# Antibody Fv variants against a DUF951 domain-containing protein

The target is a DUF951 domain-containing protein from Chloroflexota.

Target sequence: MTQLDIQVDDVVHLRKQHPCGGWQWRVFRIGADIGIVCLTCHRRLMLPRHKFRKAIKTIEHRRSAQPENGDSLLLSESSTSGNP

Starting Fv, numbered sequentially along each chain: VH: QVQLVQSGAEVKKPGASVKVSCKASGYTFTSYLIHWVRQAPGQGLEWMGYINPGNGNTKYAQNFQDRVTMTRDTSISTAYMELSRLRSDDTAVYYCARLNIVDEEEDKRDYWGQGTTVTVSS VL: DIVMSQSPSSLSASVGDRVTITCKSSQSIYYDLDEENVLAWYQQKPGKSPKLLIYWASSRASGVPDRFSGSGSGTDFTLTISSLQPEDFATYYCQQMYSGITFGQGTKLEIK

Folding the sequences together gives this model.
Amino acid sequence: MTQLDIQVDDVVHLRKQHPCGGWQWRVFRIGADIGIVCLTCHRRLMLPRHKFRKAIKTIEHRRSAQPENGDSLLLSESSTSGNP
Amino acid sequence: QVQLVQSGAEVKKPGASVKVSCKASGYTFTSYLIHWVRQAPGQGLEWMGYINPGNGNTKYAQNFQDRVTMTRDTSISTAYMELSRLRSDDTAVYYCARLNIVDEEEDKRDYWGQGTTVTVSS
Amino acid sequence: DIVMSQSPSSLSASVGDRVTITCKSSQSIYYDLDEENVLAWYQQKPGKSPKLLIYWASSRASGVPDRFSGSGSGTDFTLTISSLQPEDFATYYCQQMYSGITFGQGTKLEIK
């Protein structure tokens, strides 16, 4: 069984440029449908899993960073602006 | 409130260049494309291209590709459009605009600068 | 480039009239990811910047009165003003943003 390896806050690069000029979208919800938000124009879409799987080219997993010396810092997924 | 404020009117001779500025305020300048659109007297609207202020990437309309340069200065939230080798038919009002509708904003609208009149005459 | 053809180029009408303006694109502007047509309608008055009325073919921009409506899909689009008001006399443009941007040539709406 093939399973899509995706998490909330992952950044995906779609196969087709959005009309706003953007390529990258952030996953904000995973359920029966996948919620994505365009990092260029901030449009939100809810896609069926099969449509999402067909549309994506690459996935970049977001990581939380924690300092090793006892400091606890969370790196939020930055709102990257400005990608066409 | 989102605002785009453009530089003042320009008078140029054929063969010169003009550089129009567009200062953005009221939103994160680097997050959204800035488009440039011109309108010759009595004519319709003509798209010239866009810049992505976040990374500096541009896309130019074919008719302008060899004469237009779009840049930005993120430290002062300002976009620029420079048109070279001016001809008399470049006489127009030049607009900058943020055309994308932003779902997170209360107002579902785009934003246009006030326009910059460029007159090219000998 | 995608050509946007508006019809008519001008028309005269009276306050209270219903007006329709059409726009045809040279190819489909339906974007399948969004399931939307990337078509906008603009109003412009002399000496002023264009004002967005309709985006995604049928969504009304903020502050736009509900007498303005957009419809259509694929290549054929319509702007309707259901009851003209004095402030509606202006020039109207359609615009595609599917591949680059192109505008229709405009429709001048004049008071009779």

All structures and effects on binding described here are computed predictions, not measurements.

## Trial 1: light L33V/D34T

Light L33V/D34T is predicted to destabilize the complex, so the starting design remains the parent. In the parent, light Leu33 lies against target Leu14, Trp25, Leu45 and Leu47, while light Asp34 hydrogen-bonds to target His18 and forms a salt bridge with Arg43. The variant cannot be placed reliably on the target, so its contacts are unknown. Shorter hydrophobic reach and loss of the negative charge are both plausible causes.

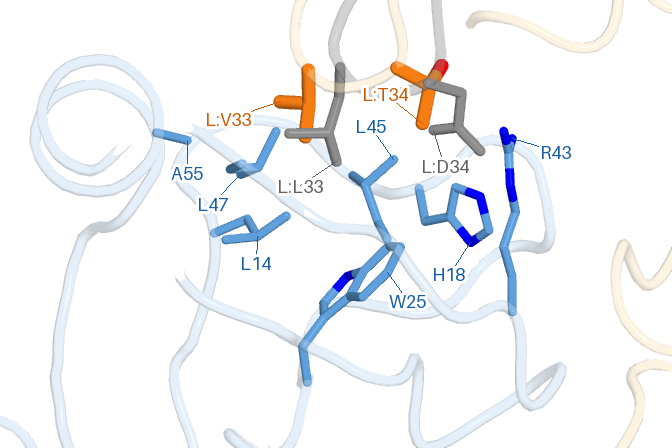
Light L33V/D34T, with old side chains in gray, new ones in orange and target residues, including His18, Trp25, Arg43 and Leu45, in blue. Only one of the repeated predictions is pictured each time, with dashes for its possible hydrogen bonds; the text follows the consensus of the predictions, so the two can differ.

## Trial 2: heavy V102F

With heavy V102F, predicted affinity increases, and the variant becomes the parent. Heavy Val102, in CDR-H3, only grazes target Cys41 and His42, whereas the phenylalanine packs against His18, Pro19, Cys20, Cys41 and Arg43. The larger nonpolar ring probably covers a surface that valine leaves open.

The pose also shifts. Heavy Glu104 moves its salt bridge from target Arg44 to Arg43, and heavy Asp103 trades a hydrogen bond to the target Arg44 backbone for contact with His42. Light Leu33 loses touch with target Leu14.

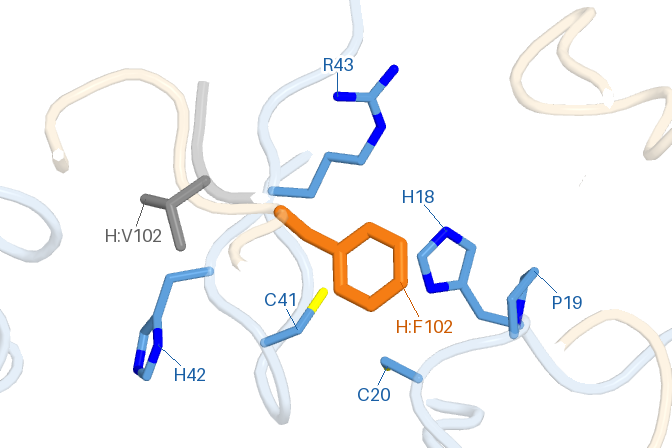
Heavy V102F with target His18, Pro19, Cys20, Cys41, His42 and Arg43.

## Trial 3: heavy Y27N

Heavy Y27N is predicted to be neutral and is not kept. Neither tyrosine nor asparagine makes a persistent target contact from this CDR-H1 position, which fits the lack of effect.

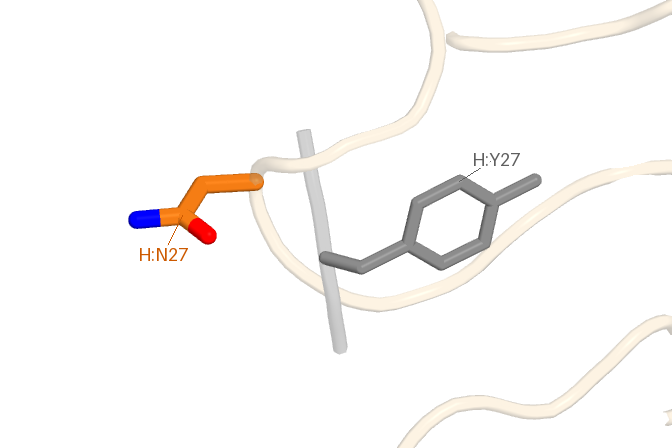
Heavy Y27N, with the parent superposed on the variant's pose and no target residue near enough to show.

## Trial 4: heavy Y27S/light D32K

Combining heavy Y27S with light D32K is predicted to be strongly deleterious, and the parent stays. Heavy position 27 still has no lasting target contact, and light Lys32 retains the backbone hydrogen bond that Asp32 makes to target Lys51, so the contacts do not explain the drop. Replacing an acid with a base near a target lysine may cause repulsion. The tolerance of heavy Y27N also points toward the light mutation, although serine is not tested alone.

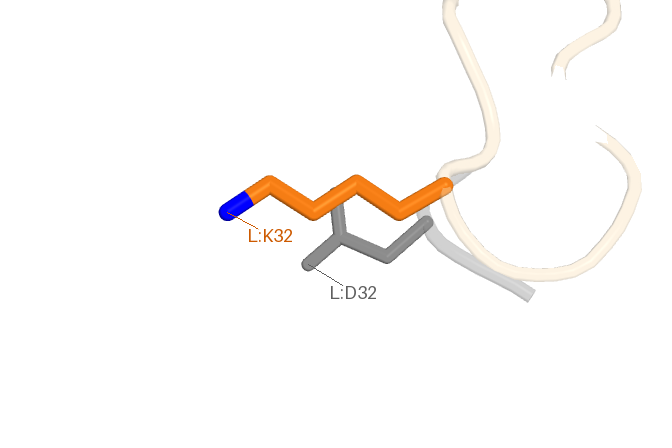
Light D32K, with no target residue close enough to be drawn.

## Trial 5: heavy E104N/light S59T

Heavy E104N/light S59T is predicted to stabilize the complex, and both mutations are carried forward. The salt bridge from heavy Glu104 to target Arg43 gives way to a hydrogen bond from heavy Asn104 to the target Arg44 backbone. Neighboring heavy Glu105 now rests against Arg44 as well. Light position 59 makes no consistent contact as serine or threonine, so the heavy mutation is the likelier contributor, though the trial does not separate them.

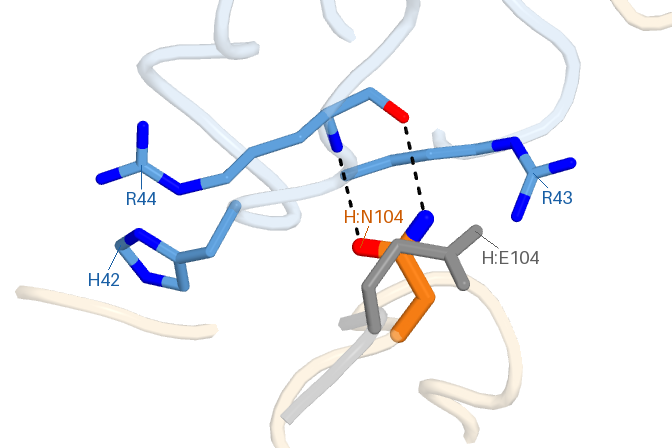
Heavy E104N with target His42, Arg43 and Arg44.

## Trial 6: heavy F102Y/light V38F

Predicted affinity decreases sharply with heavy F102Y/light V38F, and neither mutation is kept. Heavy Phe102 has broad packing and a backbone hydrogen bond to target Arg43, but Tyr102 merely brushes that arginine. Light Phe38 reaches target His18 in addition to the Pro19 that valine touches, while light Asp34 stops packing against target Arg43. Two enlarged side chains may be competing for the space around target His18 and Pro19.

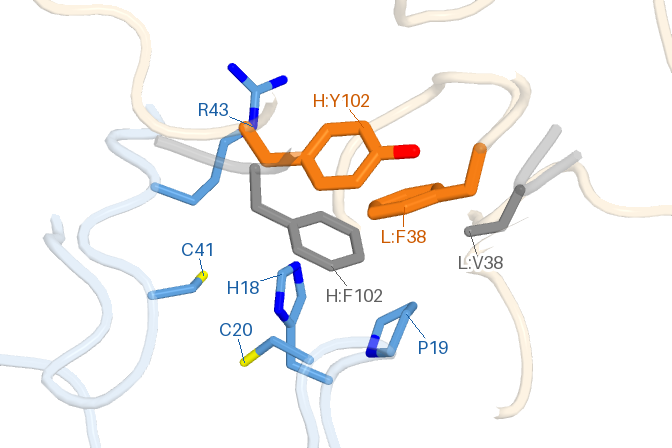
Heavy F102Y/light V38F with target His18, Pro19, Cys20, Cys41 and Arg43.

## Trial 7: heavy F102Y/D103T

Heavy F102Y/D103T is predicted to be deleterious, leaving the parent unchanged. Heavy Tyr102 keeps only target Pro19 and Cys20 from the phenylalanine's partners, and heavy Thr103 touches target Cys41 where the aspartate touches His42. CDR-H1 also loses contacts with target Thr40 and His42. The added hydroxyl may keep the ring from seating fully, but the threonine could share the cost.

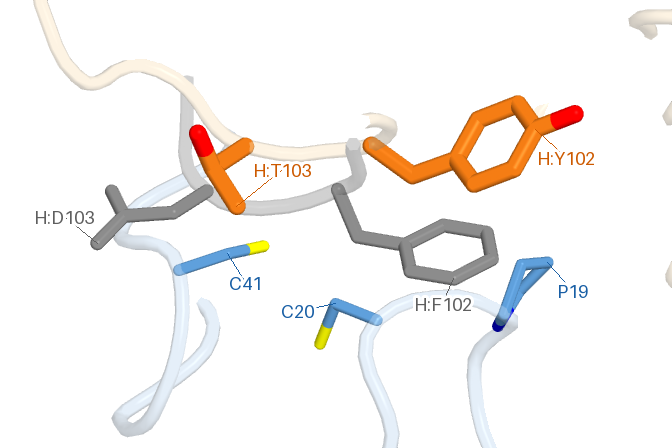
Heavy F102Y/D103T with target Pro19, Cys20 and Cys41, the parent superposed on the variant's pose.

## Trial 8: heavy N100F/F102P

The heavy N100F/F102P pair is predicted to destabilize the complex severely and is dropped. Heavy Asn100 packs against target Cys41 and hydrogen-bonds to its backbone, whereas Phe100 finds no stable partner. Heavy Pro102 keeps the backbone hydrogen bond to target Arg43 but none of the aromatic ring's packing. Heavy residues 103 to 105 lose contacts with target His42 and Arg44 too, suggesting that much of CDR-H3 depends on one or both mutated positions.

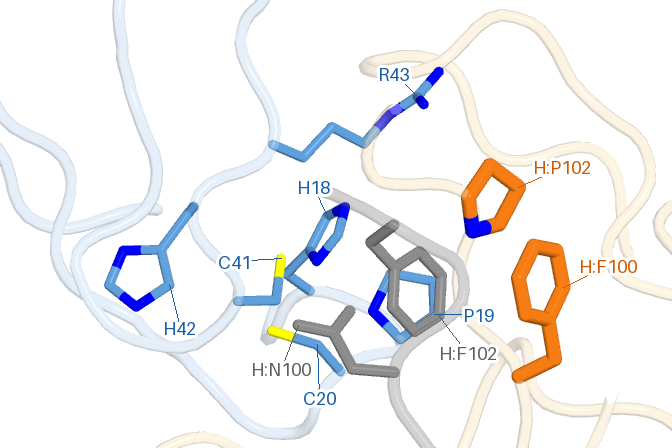
Heavy N100F/F102P with target His18, Pro19, Cys20, Cys41, His42 and Arg43.

## Trial 9: light Y31R/E35A

With light Y31R/E35A, predicted affinity decreases greatly, so the parent is retained. Light Tyr31 hydrogen-bonds to the backbone of target Lys16 and Gln17 and lies against Lys16, His18 and Pro19. Light Glu35 forms a salt bridge with target Lys51. No dependable pose emerges for the variant. Both mutations make CDR-L1 more positive, which probably suits this basic surface poorly.

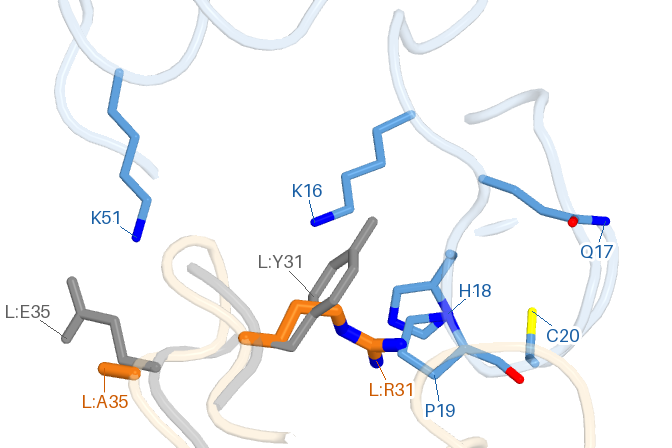
Light Y31R/E35A laid onto the parent's pose, with target residues including Lys16, Gln17, Pro19 and Lys51.

## Trial 10: heavy D103T/light L33W

Heavy D103T/light L33W is predicted to be highly deleterious and is not adopted. Light Trp33 leaves the leucine's site on target Trp25, Leu45 and Leu47 and lies against Leu14, Lys16 and Ala55 instead. Target Lys51 loses its hydrogen bonds to the backbone of light residues 32 and 33 and its salt bridge to light Glu35, although light Asp32 gains a salt bridge with target Lys16. Heavy Thr103 makes only glancing contacts. The indole seems too bulky for the leucine's site, though its effect is not isolated.

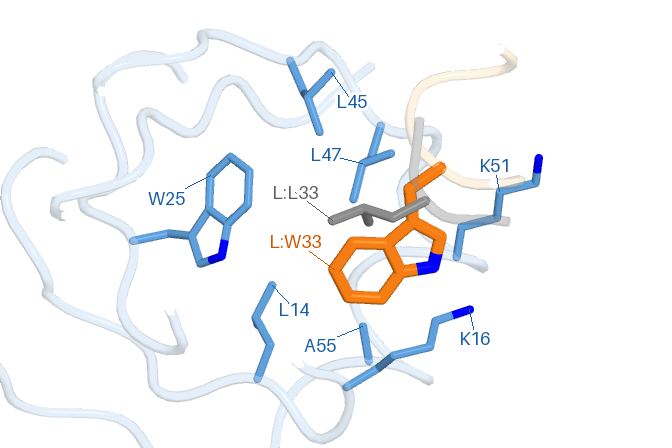
Light L33W with target Leu14, Lys16, Trp25, Leu45, Leu47, Lys51 and Ala55.

## Trial 11: heavy L33M

Heavy L33M leaves predicted affinity about the same, and the parent keeps its leucine. This CDR-H1 residue touches target Thr40, and methionine extends the contact to Gly21. The extra reach apparently adds little.

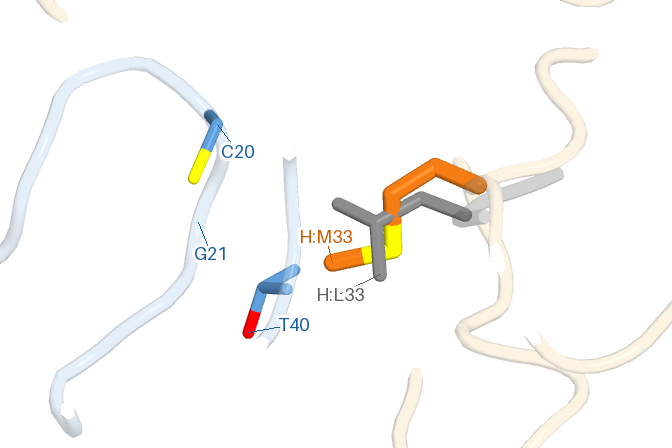
Heavy L33M with target Cys20, Gly21 and Thr40.

## Trial 12: light Y98G

Light Y98G is predicted to be neutral and is not carried forward. Light Tyr98, in CDR-L3, hydrogen-bonds to target Lys16, while glycine only skims Pro19. The bond appears dispensable, perhaps because water can satisfy the lysine equally well.

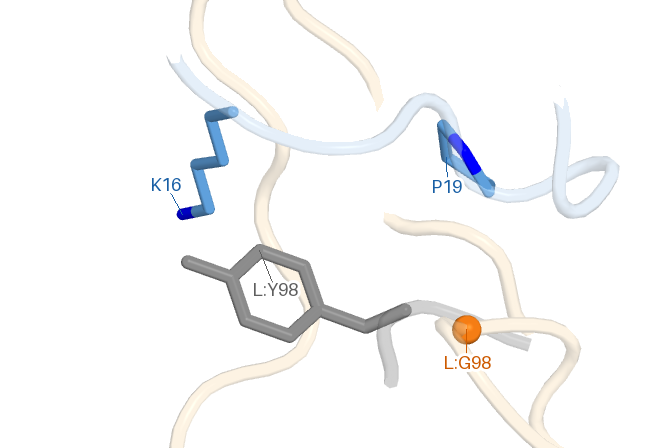
Light Y98G with target Lys16 and Pro19.

## Trial 13: light Y31H

For light Y31H, predicted affinity is essentially unchanged, and the parent stands. Histidine keeps the contact with target Pro19 but gives up the tyrosine's packing against Lys16 and His18 and its hydrogen bonds to the target backbone. Light Tyr31 thus seems to contribute less than its contacts suggest.

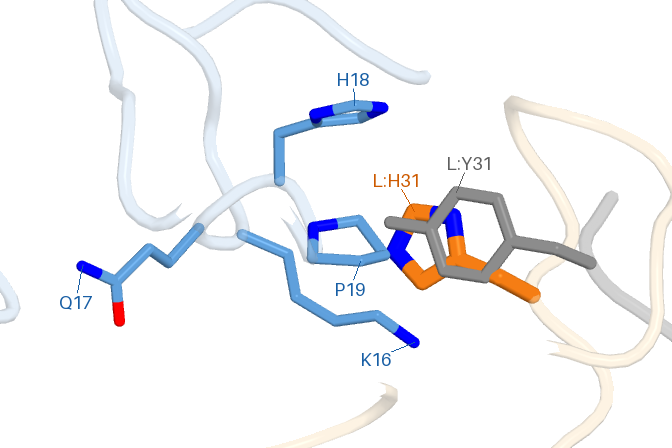
Light Y31H with target Lys16, Gln17, His18 and Pro19.

## Trial 14: heavy F102Y/D103Y

Heavy F102Y/D103Y is predicted to destabilize the complex and is set aside. Heavy Tyr102 contacts only target Pro19, heavy Tyr103 sits on target Cys41 rather than His42, and heavy Asn104 and Glu105 lose contacts with target Arg44. Every variant with heavy Tyr102 loses ring packing and predicted affinity. This suggests that the site disfavors the hydroxyl, although each variant carries a second mutation.

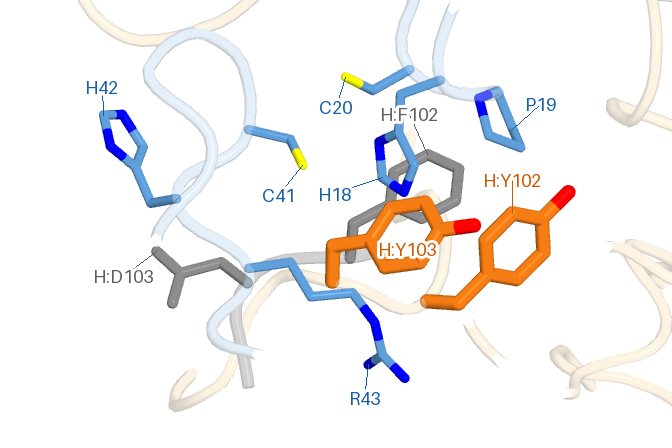
Heavy F102Y/D103Y with target His18, Pro19, Cys20, Cys41, His42 and Arg43.

## Trial 15: heavy N104D

Heavy N104D is predicted to be deleterious, so asparagine stays. The aspartate preserves the hydrogen bond to the target Arg44 backbone and adds packing and a salt bridge with Arg43, so the contacts alone do not account for the result. Stripping water from a carboxylate, or placing it between heavy Asp103 and Glu105, may cost more than the bridge returns. That would also fit trial 5, where the variant lacking heavy Glu104 is favored.

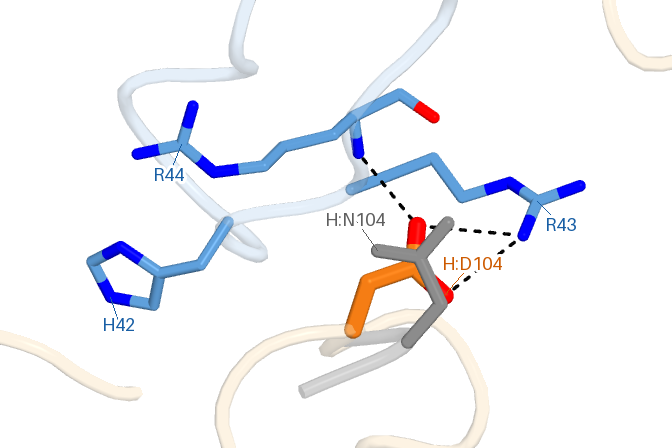
Heavy N104D with target His42, Arg43 and Arg44.

## Trial 16: light Y31S/Y98L

Light Y31S/Y98L is predicted to be beneficial and becomes the parent. Light Ser31 and Leu98 each make only marginal contact with target Pro19. The tyrosines' hydrogen bonds to target Lys16 and Gln17 disappear, as do light Tyr31's packing and the contact between light Trp56 and target Arg43. These losses offer no explanation for the gain. Smaller side chains might let the neighboring loops settle more comfortably, but neither mutation can be credited alone.

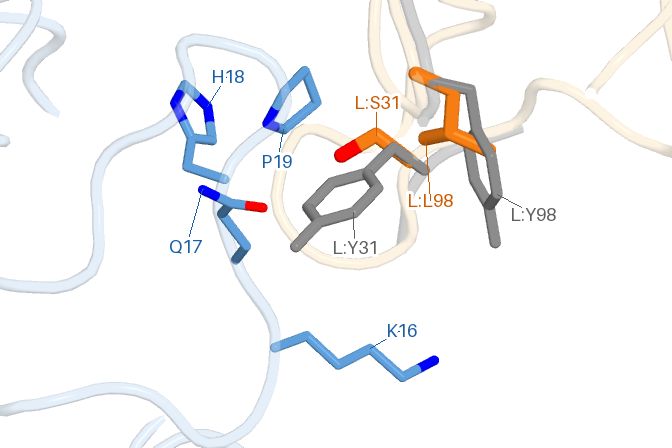
Light Y31S/Y98L with target Lys16, Gln17, His18 and Pro19.

## Trial 17: heavy E105W

With heavy E105W, predicted affinity decreases steeply, and the mutation is not kept. Heavy Glu105 lies against target Arg44 and forms a salt bridge with it. The variant's pose is too uncertain to assign contacts. Loss of the charge pair, the bulk of the indole or both may be responsible.

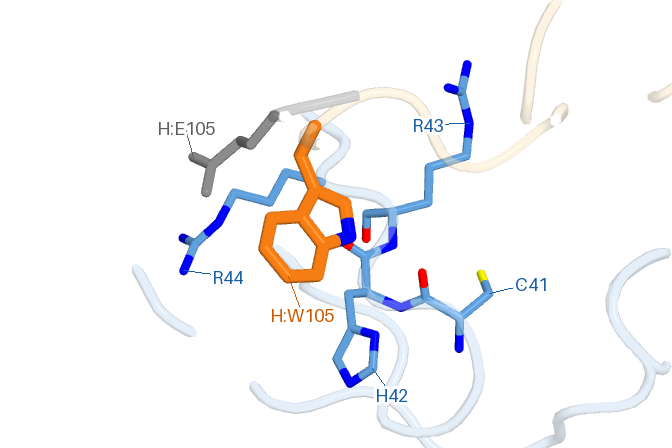
Heavy E105W laid onto the parent's pose, with target Cys41, His42, Arg43 and Arg44.

## Final design: heavy V102F/E104N and light Y31S/S59T/Y98L

The variant from trial 16 ranks highest. Its predicted affinity is far above that of the starting design, and its interface is modelled with confidence.

Final Fv: VH: QVQLVQSGAEVKKPGASVKVSCKASGYTFTSYLIHWVRQAPGQGLEWMGYINPGNGNTKYAQNFQDRVTMTRDTSISTAYMELSRLRSDDTAVYYCARLNIFDNEEDKRDYWGQGTTVTVSS VL: DIVMSQSPSSLSASVGDRVTITCKSSQSIYSDLDEENVLAWYQQKPGKSPKLLIYWASTRASGVPDRFSGSGSGTDFTLTISSLQPEDFATYYCQQMLSGITFGQGTKLEIK

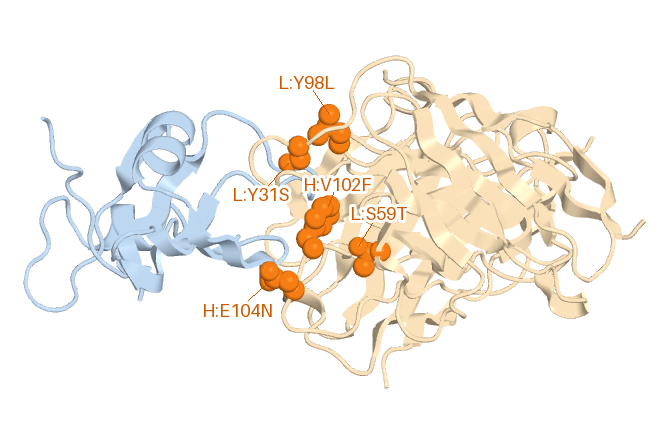
The final complex, with the target in pale blue, the Fv in pale orange and side chains that differ from the start as orange spheres.

## What the predictions favor

In CDR-H3, the predictions favor phenylalanine at heavy 102, packed against target His18, Pro19, Cys20, Cys41 and Arg43. Around it they favor neutral amides at heavy 100 and 104, which hydrogen-bond to the target backbone at Cys41 and Arg44, and glutamate at heavy 105, paired with target Arg44.

In CDR-L1, the preferred arrangement is leucine at light 33 on the hydrophobic patch of target Leu14, Trp25, Leu45 and Leu47. Light Asp32, Asp34 and Glu35 flank it and pair with target Lys16, Arg43 and Lys51, respectively. Support for these positions comes from double mutants, so their individual shares are uncertain. Light 31 and 98 need no aromatic ring, and serine and leucine together do best among the variants tried.

The predictions argue against making CDR-L1 more positive, resizing light Leu33, putting valine, proline or tyrosine at heavy 102, or putting tryptophan at heavy 105. Although the target surface is basic, they also disfavor an acid at heavy 104, even when it forms a salt bridge.